# Minibinder design against a Bartonella DUF1476 domain-containing protein

Target sequence: MDGMKERADAFEQKYMIDEELRFKANALSNRMIGLWAADRLGKTGEAANEYAKEVVNASFQRSNEEAVVQKIVHDFHASNVEIDESKLRNKMAQLLREAIERVKNS

Starting binder: DLLDAFSERVEEELSGVDELSESMLERRVSFRYRAFFEVLVDFAKDEAEDDDEEAEEEIEALERRSRRARRAVVRRLRRRRRRRRRR

Predicted structure:
């Protein structure tokens, strides 16, 4: 009885830690892609920070990744900045991998 | 406001997870707020630039707001679970 409870608790703890790692990495990476996009739009200082906050806010919608992609694509088009959606998704994946490594090493 | 939007998302994501114990639900909410707090700190530091005192003041205020928001979300989630279980 105690062994089954201890195994069940350890199993739940492992899954909860993995979920938390992913959540933290996702949150960090959304700010990172927001700052990257702001730079490409020619924004600096306060304007870059405000834009990154808009991207992080978009990430809270149910579609999360798609909402972020559509916002950045829309904003680049509105500013006449070229964007390849496939390249954007690759950059987002790169930044997520970097965020995961940062969280694992912290 | 990012903290308000984040709080709504956390409540939405965790409102349907009935298999968790009350303590595990609270732990999941708490970890989400701790993780997101790091993002808020990064923004606050960028806004304060080199003014370390200003950054520290903003971070302390964010911490208090974050704690209040976390407690409110846990309370609302617990209330919603009690309503469902009574039905």
């Amino acid at each position: 009885m105690d062994g089954m409870k201890e195994r069940a608790d350890a199993f739940e703890q492992k899954y909860m830690i993995d979920e938390e790692l992913r959540f933290k990495a996702n949150a960090l990476s959304n700010r990172m892609i927001g700052l990257w996009a702001a730079d490409r739009l020619g924004k600096t200082g306060e304007a870059a920070n405000e834009y990154a906050k808009e991207v992080v806010n978009a990430s809270f919608q149910r579609s999360n990744e798609e909402a972020v992609v559509q916002k950045i694509v829309h904003d680049f088009h509105a500013s006449n900045v070229e964007i390849d959606e496939s390249k954007l998704r690759n950059k987002m994946a790169q930044l997520l991998r970097e965020a995961i490594e940062r969280v694992k090493n912290s | 406001d990012l903290l308000d939007a984040f709080s709504e998302r956390v409540e939405e994501e965790l409102s349907g997870v009935d298999e968790l114990s009350e303590s595990m639900l609270e732990r999941r909410v708490s970890f989400r707020y701790r993780a997101f707090f790091e993002v808020l700190v990064d923004f606050a530091k960028d806004e304060a630039e080199d003014d370390d005192e200003e950054a520290e003041e903003e971070i302390e205020a964010l911490e208090r707001r974050s704690r209040r928001a976390r407690r409110a979300v846990v309370r609302r989630l617990r209330r919603r679970r009690r309503r469902r279980r009574r039905r």

All structures and outcomes here are computational predictions, with no experimental check.

## 1. F31M, F36M

The F31M/F36M candidate was predicted to bind more strongly than the starting design. Both mutations lay in the binder's second helix. Met31 traded the old ring's contact with target Met16 for Glu19 and Phe23, keeping Glu20, while Met36 stayed against target Phe60 but left Val56. Flexible methionines may have fitted this surface better, though neither was tested alone. This candidate became the reference, the design to build on and compare against.

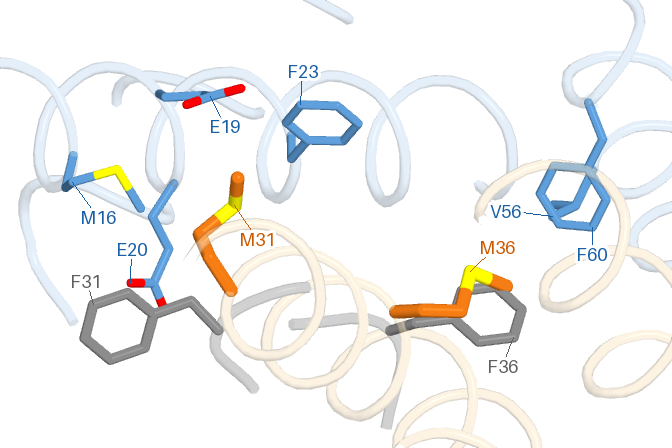
F31M and F36M near target Met16, Glu19, Glu20, Phe23, Val56 and Phe60, with old side chains gray, new ones orange and target residues blue. In every panel, a dashed line is a polar contact in that particular model; only those that persist from model to model count as bonds in the text.

## 2. L2Q, R32M, A35M, F43E

The binder bearing L2Q, R32M, A35M and F43E was predicted to stick far worse than the reference. Its pose shifted. Gln2 and Glu43 hydrogen-bonded to target Asn57, but both gave up Val56, and Met32 lost the salt bridge to target Glu19. Met35 additionally reached target Glu20. The new polar contacts probably could not repay the lost hydrophobic packing.

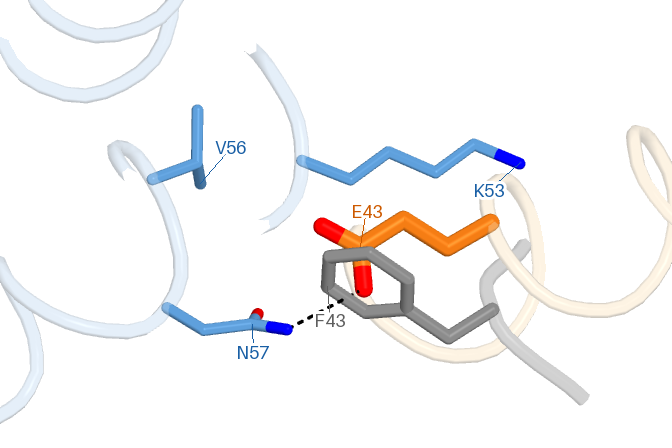
F43E near target Lys53, Val56 and Asn57, with the old binder laid onto the new pose.

## 3. R32W, E38K

R32W with E38K versus the reference: in predicted binding, the reference had a large advantage. Trp32 still touched target Phe23 but lost the salt bridge to Glu19. Lys38 put a positive charge beside target Lys24, where glutamate had formed an ion pair. Losing both pairings plausibly explained the drop.

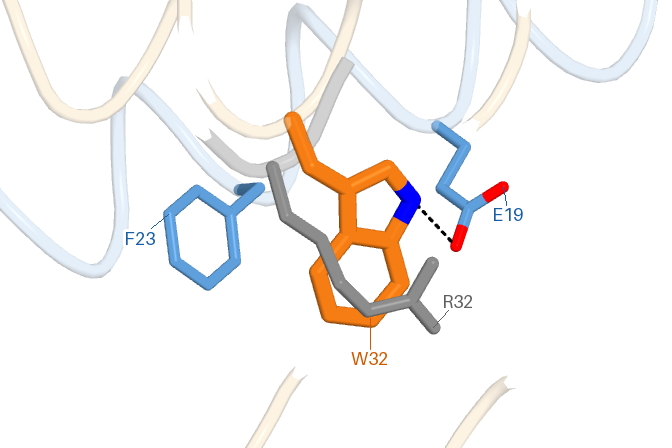
R32W beside target Glu19 and Phe23.

## 4. L2Y, E13M

Introducing L2Y and E13M into the binder's first helix lowered its predicted affinity. Tyr2 gained target Lys53 and a backbone hydrogen bond with Asn57, but lost leucine's contact with Phe60. Position 13 went from grazing target Phe23 to no steady contact. These modest changes left the cause unclear.

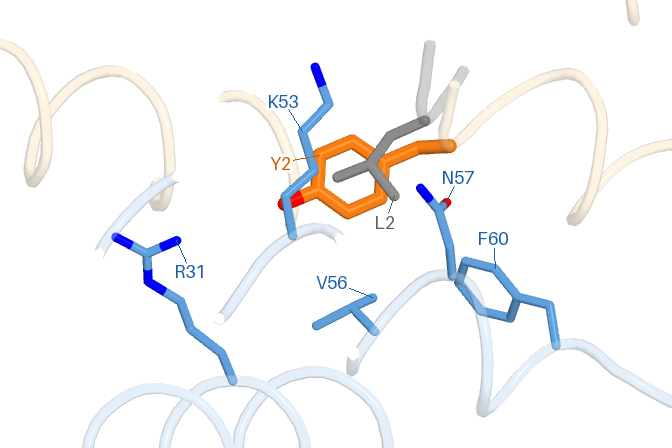
L2Y near target Lys53, Val56, Asn57 and Phe60.

## 5. R9K, R27W, V39S, F43W

The candidate with R9K, R27W, V39S and F43W showed much poorer predicted binding. Lys9 lost arginine's hydrogen bond to the target Phe60 backbone, while Trp27 settled against target Met16. Ser39 let go of target Ala27 and Arg31; Trp43 touched both but left Ala52 and Lys53. Shrinking one nonpolar side chain and enlarging its neighbour may have spoiled the fit.

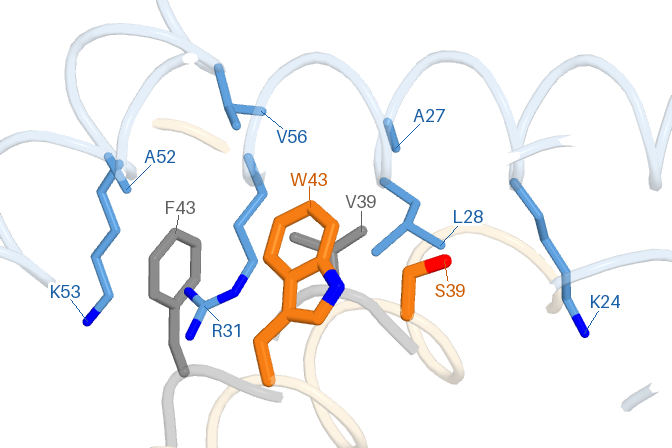
F43W and V39S near target Ala27, Arg31, Ala52, Lys53 and Val56.

## 6. M24R, R28M

It seemed from the prediction that the M24R/R28M candidate bound about as strongly as the reference. Arg24 turned a simple contact with target Glu12 into a salt bridge, while Met28 largely lost arginine's packing against target Tyr15 and Met16. The effects may have cancelled, or both been small. The reference was kept.

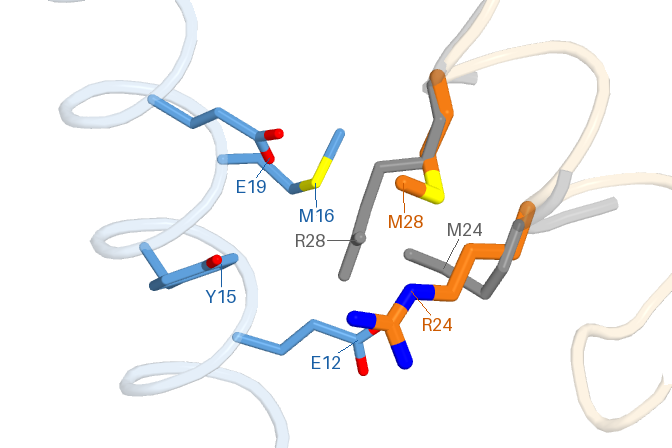
R28M and M24R near target Glu12, Tyr15, Met16 and Glu19.

## 7. R9M, R28H

The binder bearing R9M and R28H was expected to stick about as well as the reference. Met9 kept target Phe60, losing the backbone hydrogen bond but also the repulsion from target Arg62. His28 kept target Met16 without Tyr15. Neither arginine appeared essential, but the mutations were not carried forward.

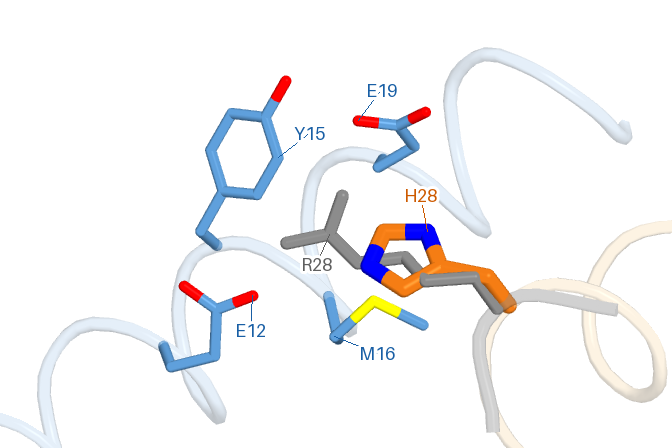
R28H near target Tyr15 and Met16.

## 8. R28Y, F43K

R28Y with F43K versus the reference: predicted binding heavily favored the reference. The candidate could not be placed reliably, so its contacts were unknown. Binder Phe43 had rested among target Arg31, Ala52, Lys53 and Val56, where lysine would probably meet repulsion. Tyr28, replacing an arginine against target Tyr15 and Met16, could also have contributed.

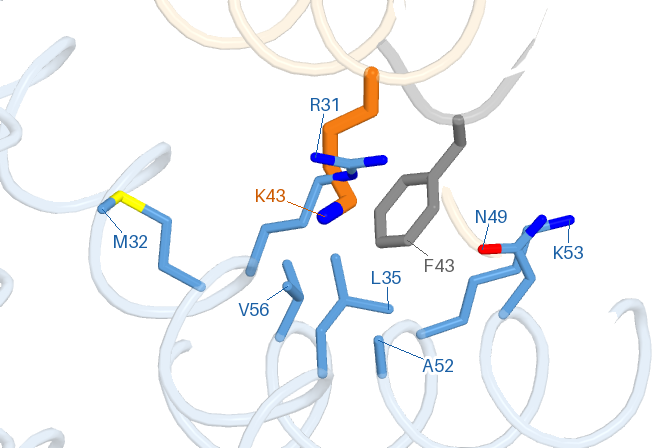
F43K near target Arg31, Ala52, Lys53 and Val56, with the variant laid onto the earlier design's pose.

## 9. R9P, E12Y, R28L, D46N

Introducing R9P, E12Y, R28L and D46N sharply lowered predicted affinity. The pose moved, and binder positions 2 and 9 lost their contacts, including target Phe60. Proline, which lacks a backbone NH, may have disrupted the first helix. Tyr12 and Asn46 gave up salt bridges to target Arg62 and Arg31, respectively. Leu28 spread onto target Glu19 and Phe23, apparently without compensating.

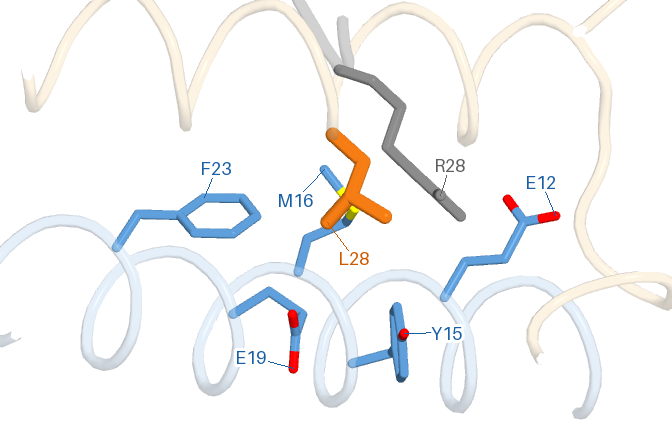
R28L near target Tyr15, Met16, Glu19 and Phe23.

## 10. R9W, R27W, D42Q, F43Y

The candidate with R9W, R27W, D42Q and F43Y showed far poorer predicted binding. Trp9 spanned target Phe23 and Phe60, Trp27 met target Met16, and Gln42 stayed against target Arg31. Tyr43 left target Val56 but hydrogen-bonded to the backbone of Ala52 and Lys53. These contacts did not explain so large a loss, although R27W had also appeared in candidate 5.

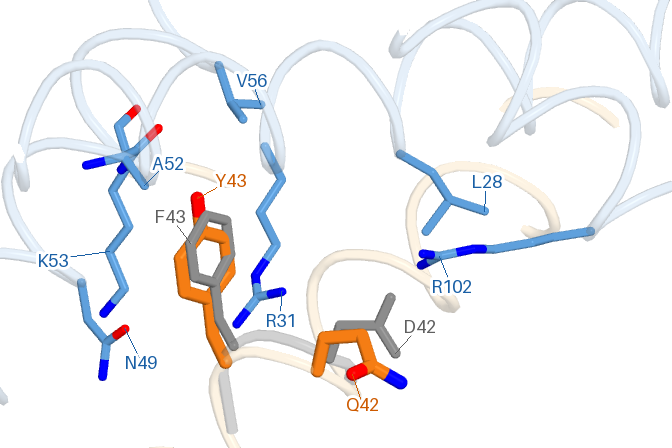
F43Y and D42Q near target Arg31, Ala52, Lys53 and Val56.

## 11. R9W, R32Y, D42I, D46E

The candidate with R9W, R32Y, D42I and D46E appeared, in the prediction, to bind more strongly than the reference. Trp9 lay against target Phe23 and Phe60, replacing an arginine uncomfortably near target Arg62. Tyr32 kept target Phe23 and exchanged the Glu19 salt bridge for a hydrogen bond, preserving a polar link that Met32 and Trp32 had lacked.

Ile42 switched from target Arg31 to nonpolar Leu28, and the longer Glu46 paired with target Arg102 as well as Arg31. Each change looked complementary, but none was isolated, and R9W had also been in candidate 10. All four were carried into the new reference.

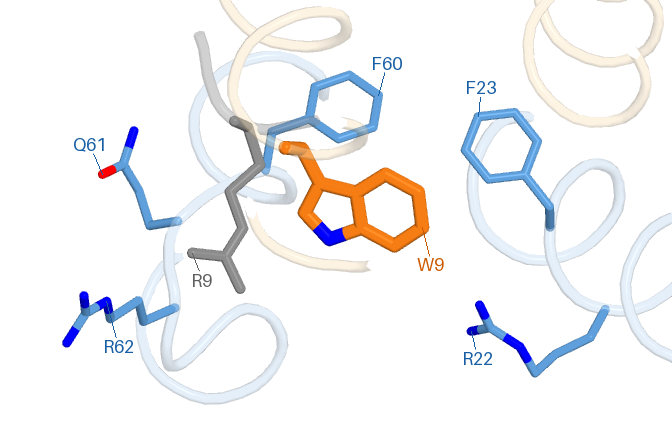
R9W near target Phe23, Phe60 and Arg62.

## 12. F6Y, E12R, M24L, E38Q

The binder bearing F6Y, E12R, M24L and E38Q was predicted to stick worse than the reference. Tyr6 and Leu24 kept their predecessors' contacts, and Arg12 gained hydrogen bonds to the backbone of target Phe60 and Gln61. Gln38 reduced the salt bridge with target Lys24 to a hydrogen bond. That, or a hydroxyl near the nonpolar target Phe23 and Phe60, may have been the cost.

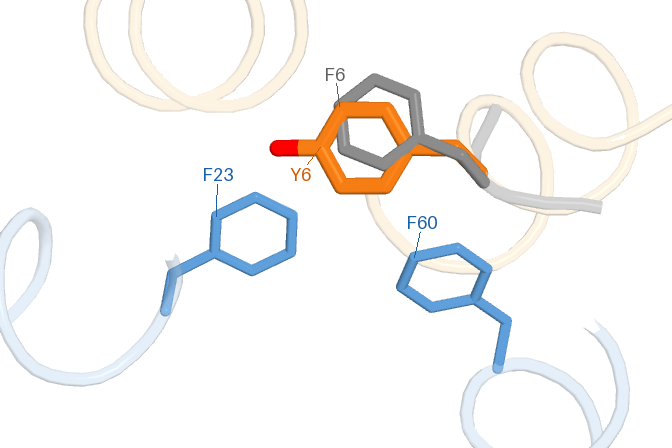
F6Y beside target Phe23 and Phe60.

## 13. F6R, R34M, A35V, E46K

F6R, R34M, A35V and E46K versus the reference: the reference led by far in predicted binding. Binder positions 5, 6 and 9 all lost target Phe60. Met34 dropped the salt bridge to target Glu20, and Lys46 those to target Arg31 and Arg102. Val35 added a contact with target Glu20. Lost aromatic packing and ion pairs probably both mattered.

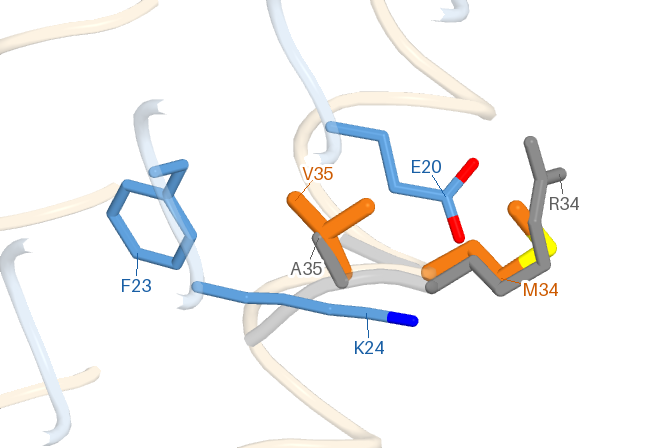
A35V and R34M near target Glu20, Phe23 and Lys24.

## 14. L2P, E47A

Introducing L2P and E47A left predicted affinity about the same. Pro2 exchanged target Val56 for Lys53 and kept Asn57; proline is usually easier to accommodate at the start of a helix. Ala47 lost salt bridges to target Arg31 and Lys53, suggesting that they were dispensable here. The reference was unchanged.

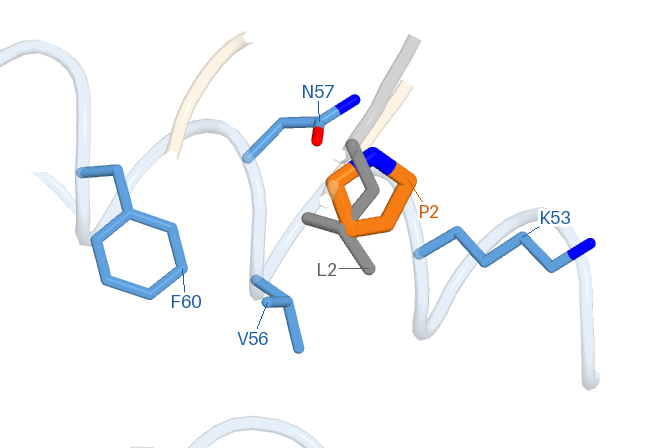
L2P near target Lys53, Val56 and Asn57.

## 15. F6L, M36F, R67E, V73A

The candidate with F6L, M36F, R67E and V73A showed essentially unchanged predicted binding and was not adopted. Leu6 held target Phe23 and Phe60, while the restored Phe36 added target Ala27 and Val56. Both positions seemed to accept aliphatic or aromatic hydrophobes. Positions 67 and 73, in the binder's third helix, had no steady target contact before or after.

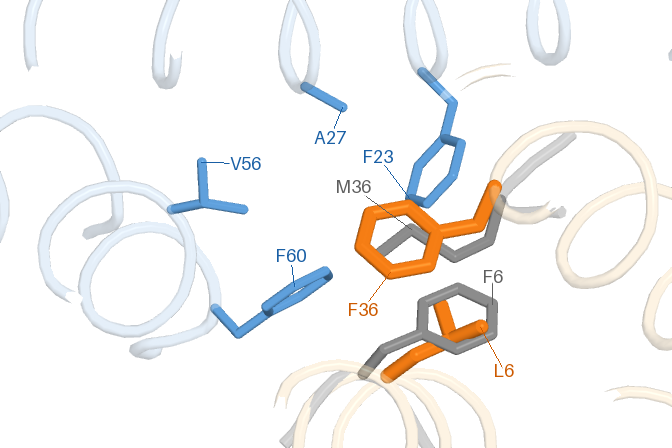
M36F and F6L near target Phe23, Ala27, Val56 and Phe60.

## 16. A5H, E12M, R34A, F43Y

The candidate with A5H, E12M, R34A and F43Y seemed to match the reference in predicted binding, and did not replace it. His5 added target Asn57, Met12 had no steady contact, and Ala34 lost the salt bridge to target Glu20. Tyr43 kept target Arg31 and traded Val56 for a hydrogen bond to the Ala27 backbone. Tyrosine was thus tolerated here, weakening the case against it in candidate 10.

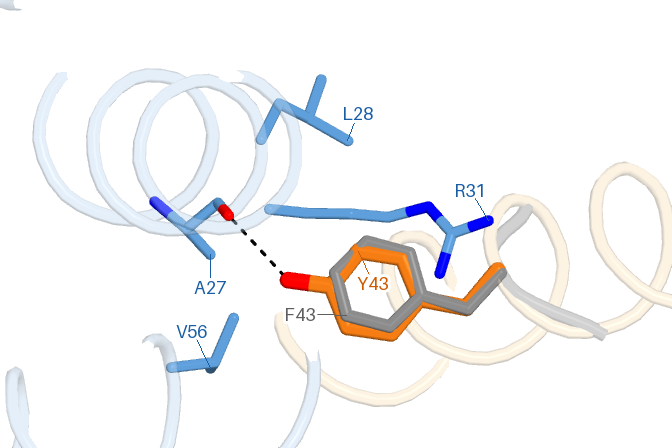
F43Y near target Ala27, Arg31 and Val56.

## 17. A35D, E38R, I42S, E47D

The binder bearing A35D, E38R, I42S and E47D was expected to stick far worse than the reference. No dependable binding arrangement emerged. Judging from the old contacts, Asp35 would press a charge against target Phe23, Arg38 would repel target Lys24, and Ser42 would offer target Leu28 little nonpolar surface. Asp47 shortened a side chain already found dispensable.

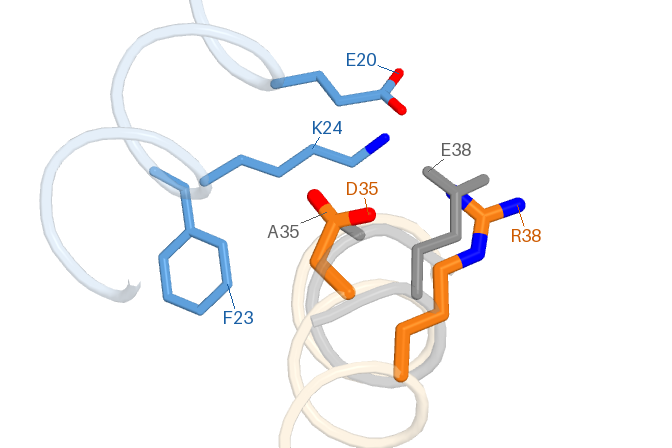
A35D and E38R near target Glu20, Phe23 and Lys24.

## 18. L2F, A35V, M36K, E47M

L2F, A35V, M36K and E47M versus the reference: predicted binding strongly favored the reference. Phe2 lost target Val56, and Met47 traded its salt bridges for contact with target Glu46. Lys36 lost target Phe23 and brought a charge beside Phe60, a plausible penalty. Val35 kept alanine's contacts, though its branched side chain is less suited to a helix.

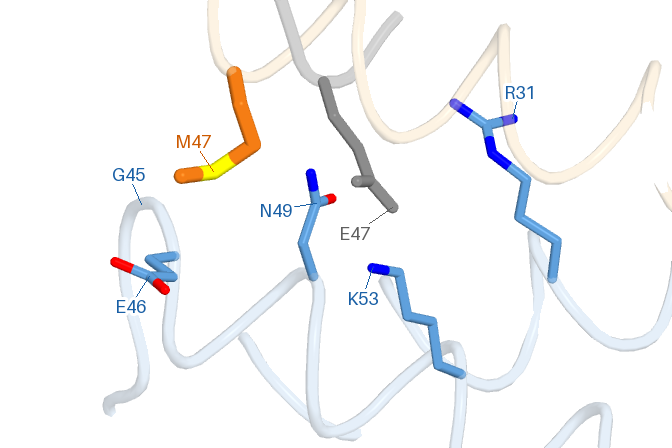
E47M near target Arg31, Glu46, Asn49 and Lys53.

## 19. F6Y, M31R

Introducing F6Y and M31R greatly lowered predicted affinity. Tyr6 still touched target Phe23 and Phe60, but binder Arg31 lost methionine's contacts with target Met16, Glu19 and Glu20, forming no salt bridge despite the nearby acids. The site seemed to reward packing over charge, although F6Y, also in candidate 12, may have shared the blame.

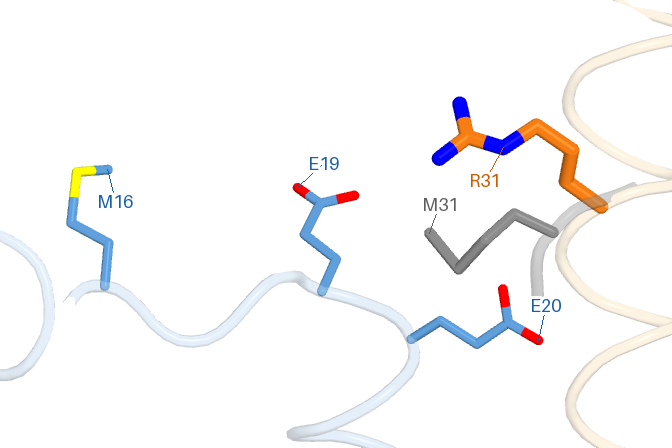
M31R near target Met16, Glu19 and Glu20.

## The best design

Candidate 11 was the best overall, combining R9W, F31M, R32Y, F36M, D42I and D46E. It was predicted to bind far better than the start, with a confidently modelled interface.

Final binder: DLLDAFSEWVEEELSGVDELSESMLERRVSMYYRAMFEVLVIFAKEEAEDDDEEAEEEIEALERRSRRARRAVVRRLRRRRRRRRRR

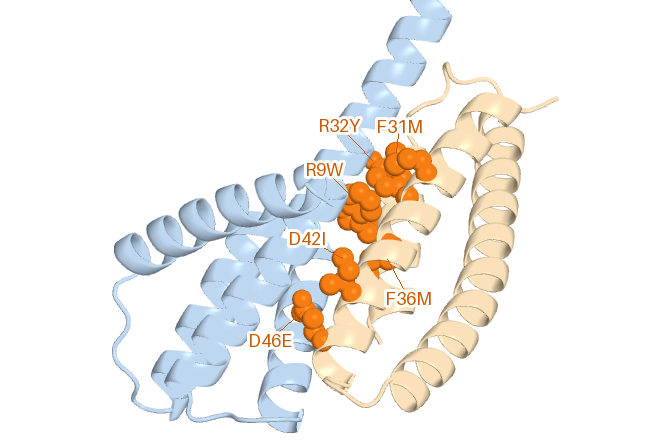
The final complex, with the target pale blue, the binder pale orange and side chains that differ from the start as orange spheres.

## What this target wants

Because mutations came in groups, these preferences are inferences. The predictions favored covering target Phe23 and Phe60 with hydrophobic binder residues: Phe or Leu at 6, Trp at 9, and Met or Phe at 36. Tyr32 combined packing against target Phe23 with a hydrogen bond to Glu19. Met31 suited target Met16, Glu19 and Glu20, while binder Val39, Ile42 and Phe43 covered target Ala27, Leu28 and Val56; Tyr was also tolerated at 43.

Around this core, the predictions favored binder Glu38 opposite target Lys24 and binder Glu46 opposite target Arg31 and Arg102. The salt bridges from binder positions 34 and 47 appeared optional.

The predictions disfavored candidates with charges at binder positions 6, 31, 35, 36 or 43, positive residues at 38 or 46, Tyr at 6, Trp at 27, or proline within the first helix at 9. Every candidate that replaced binder Ala35 fared far worse, so a small, nonpolar side chain there looked safest.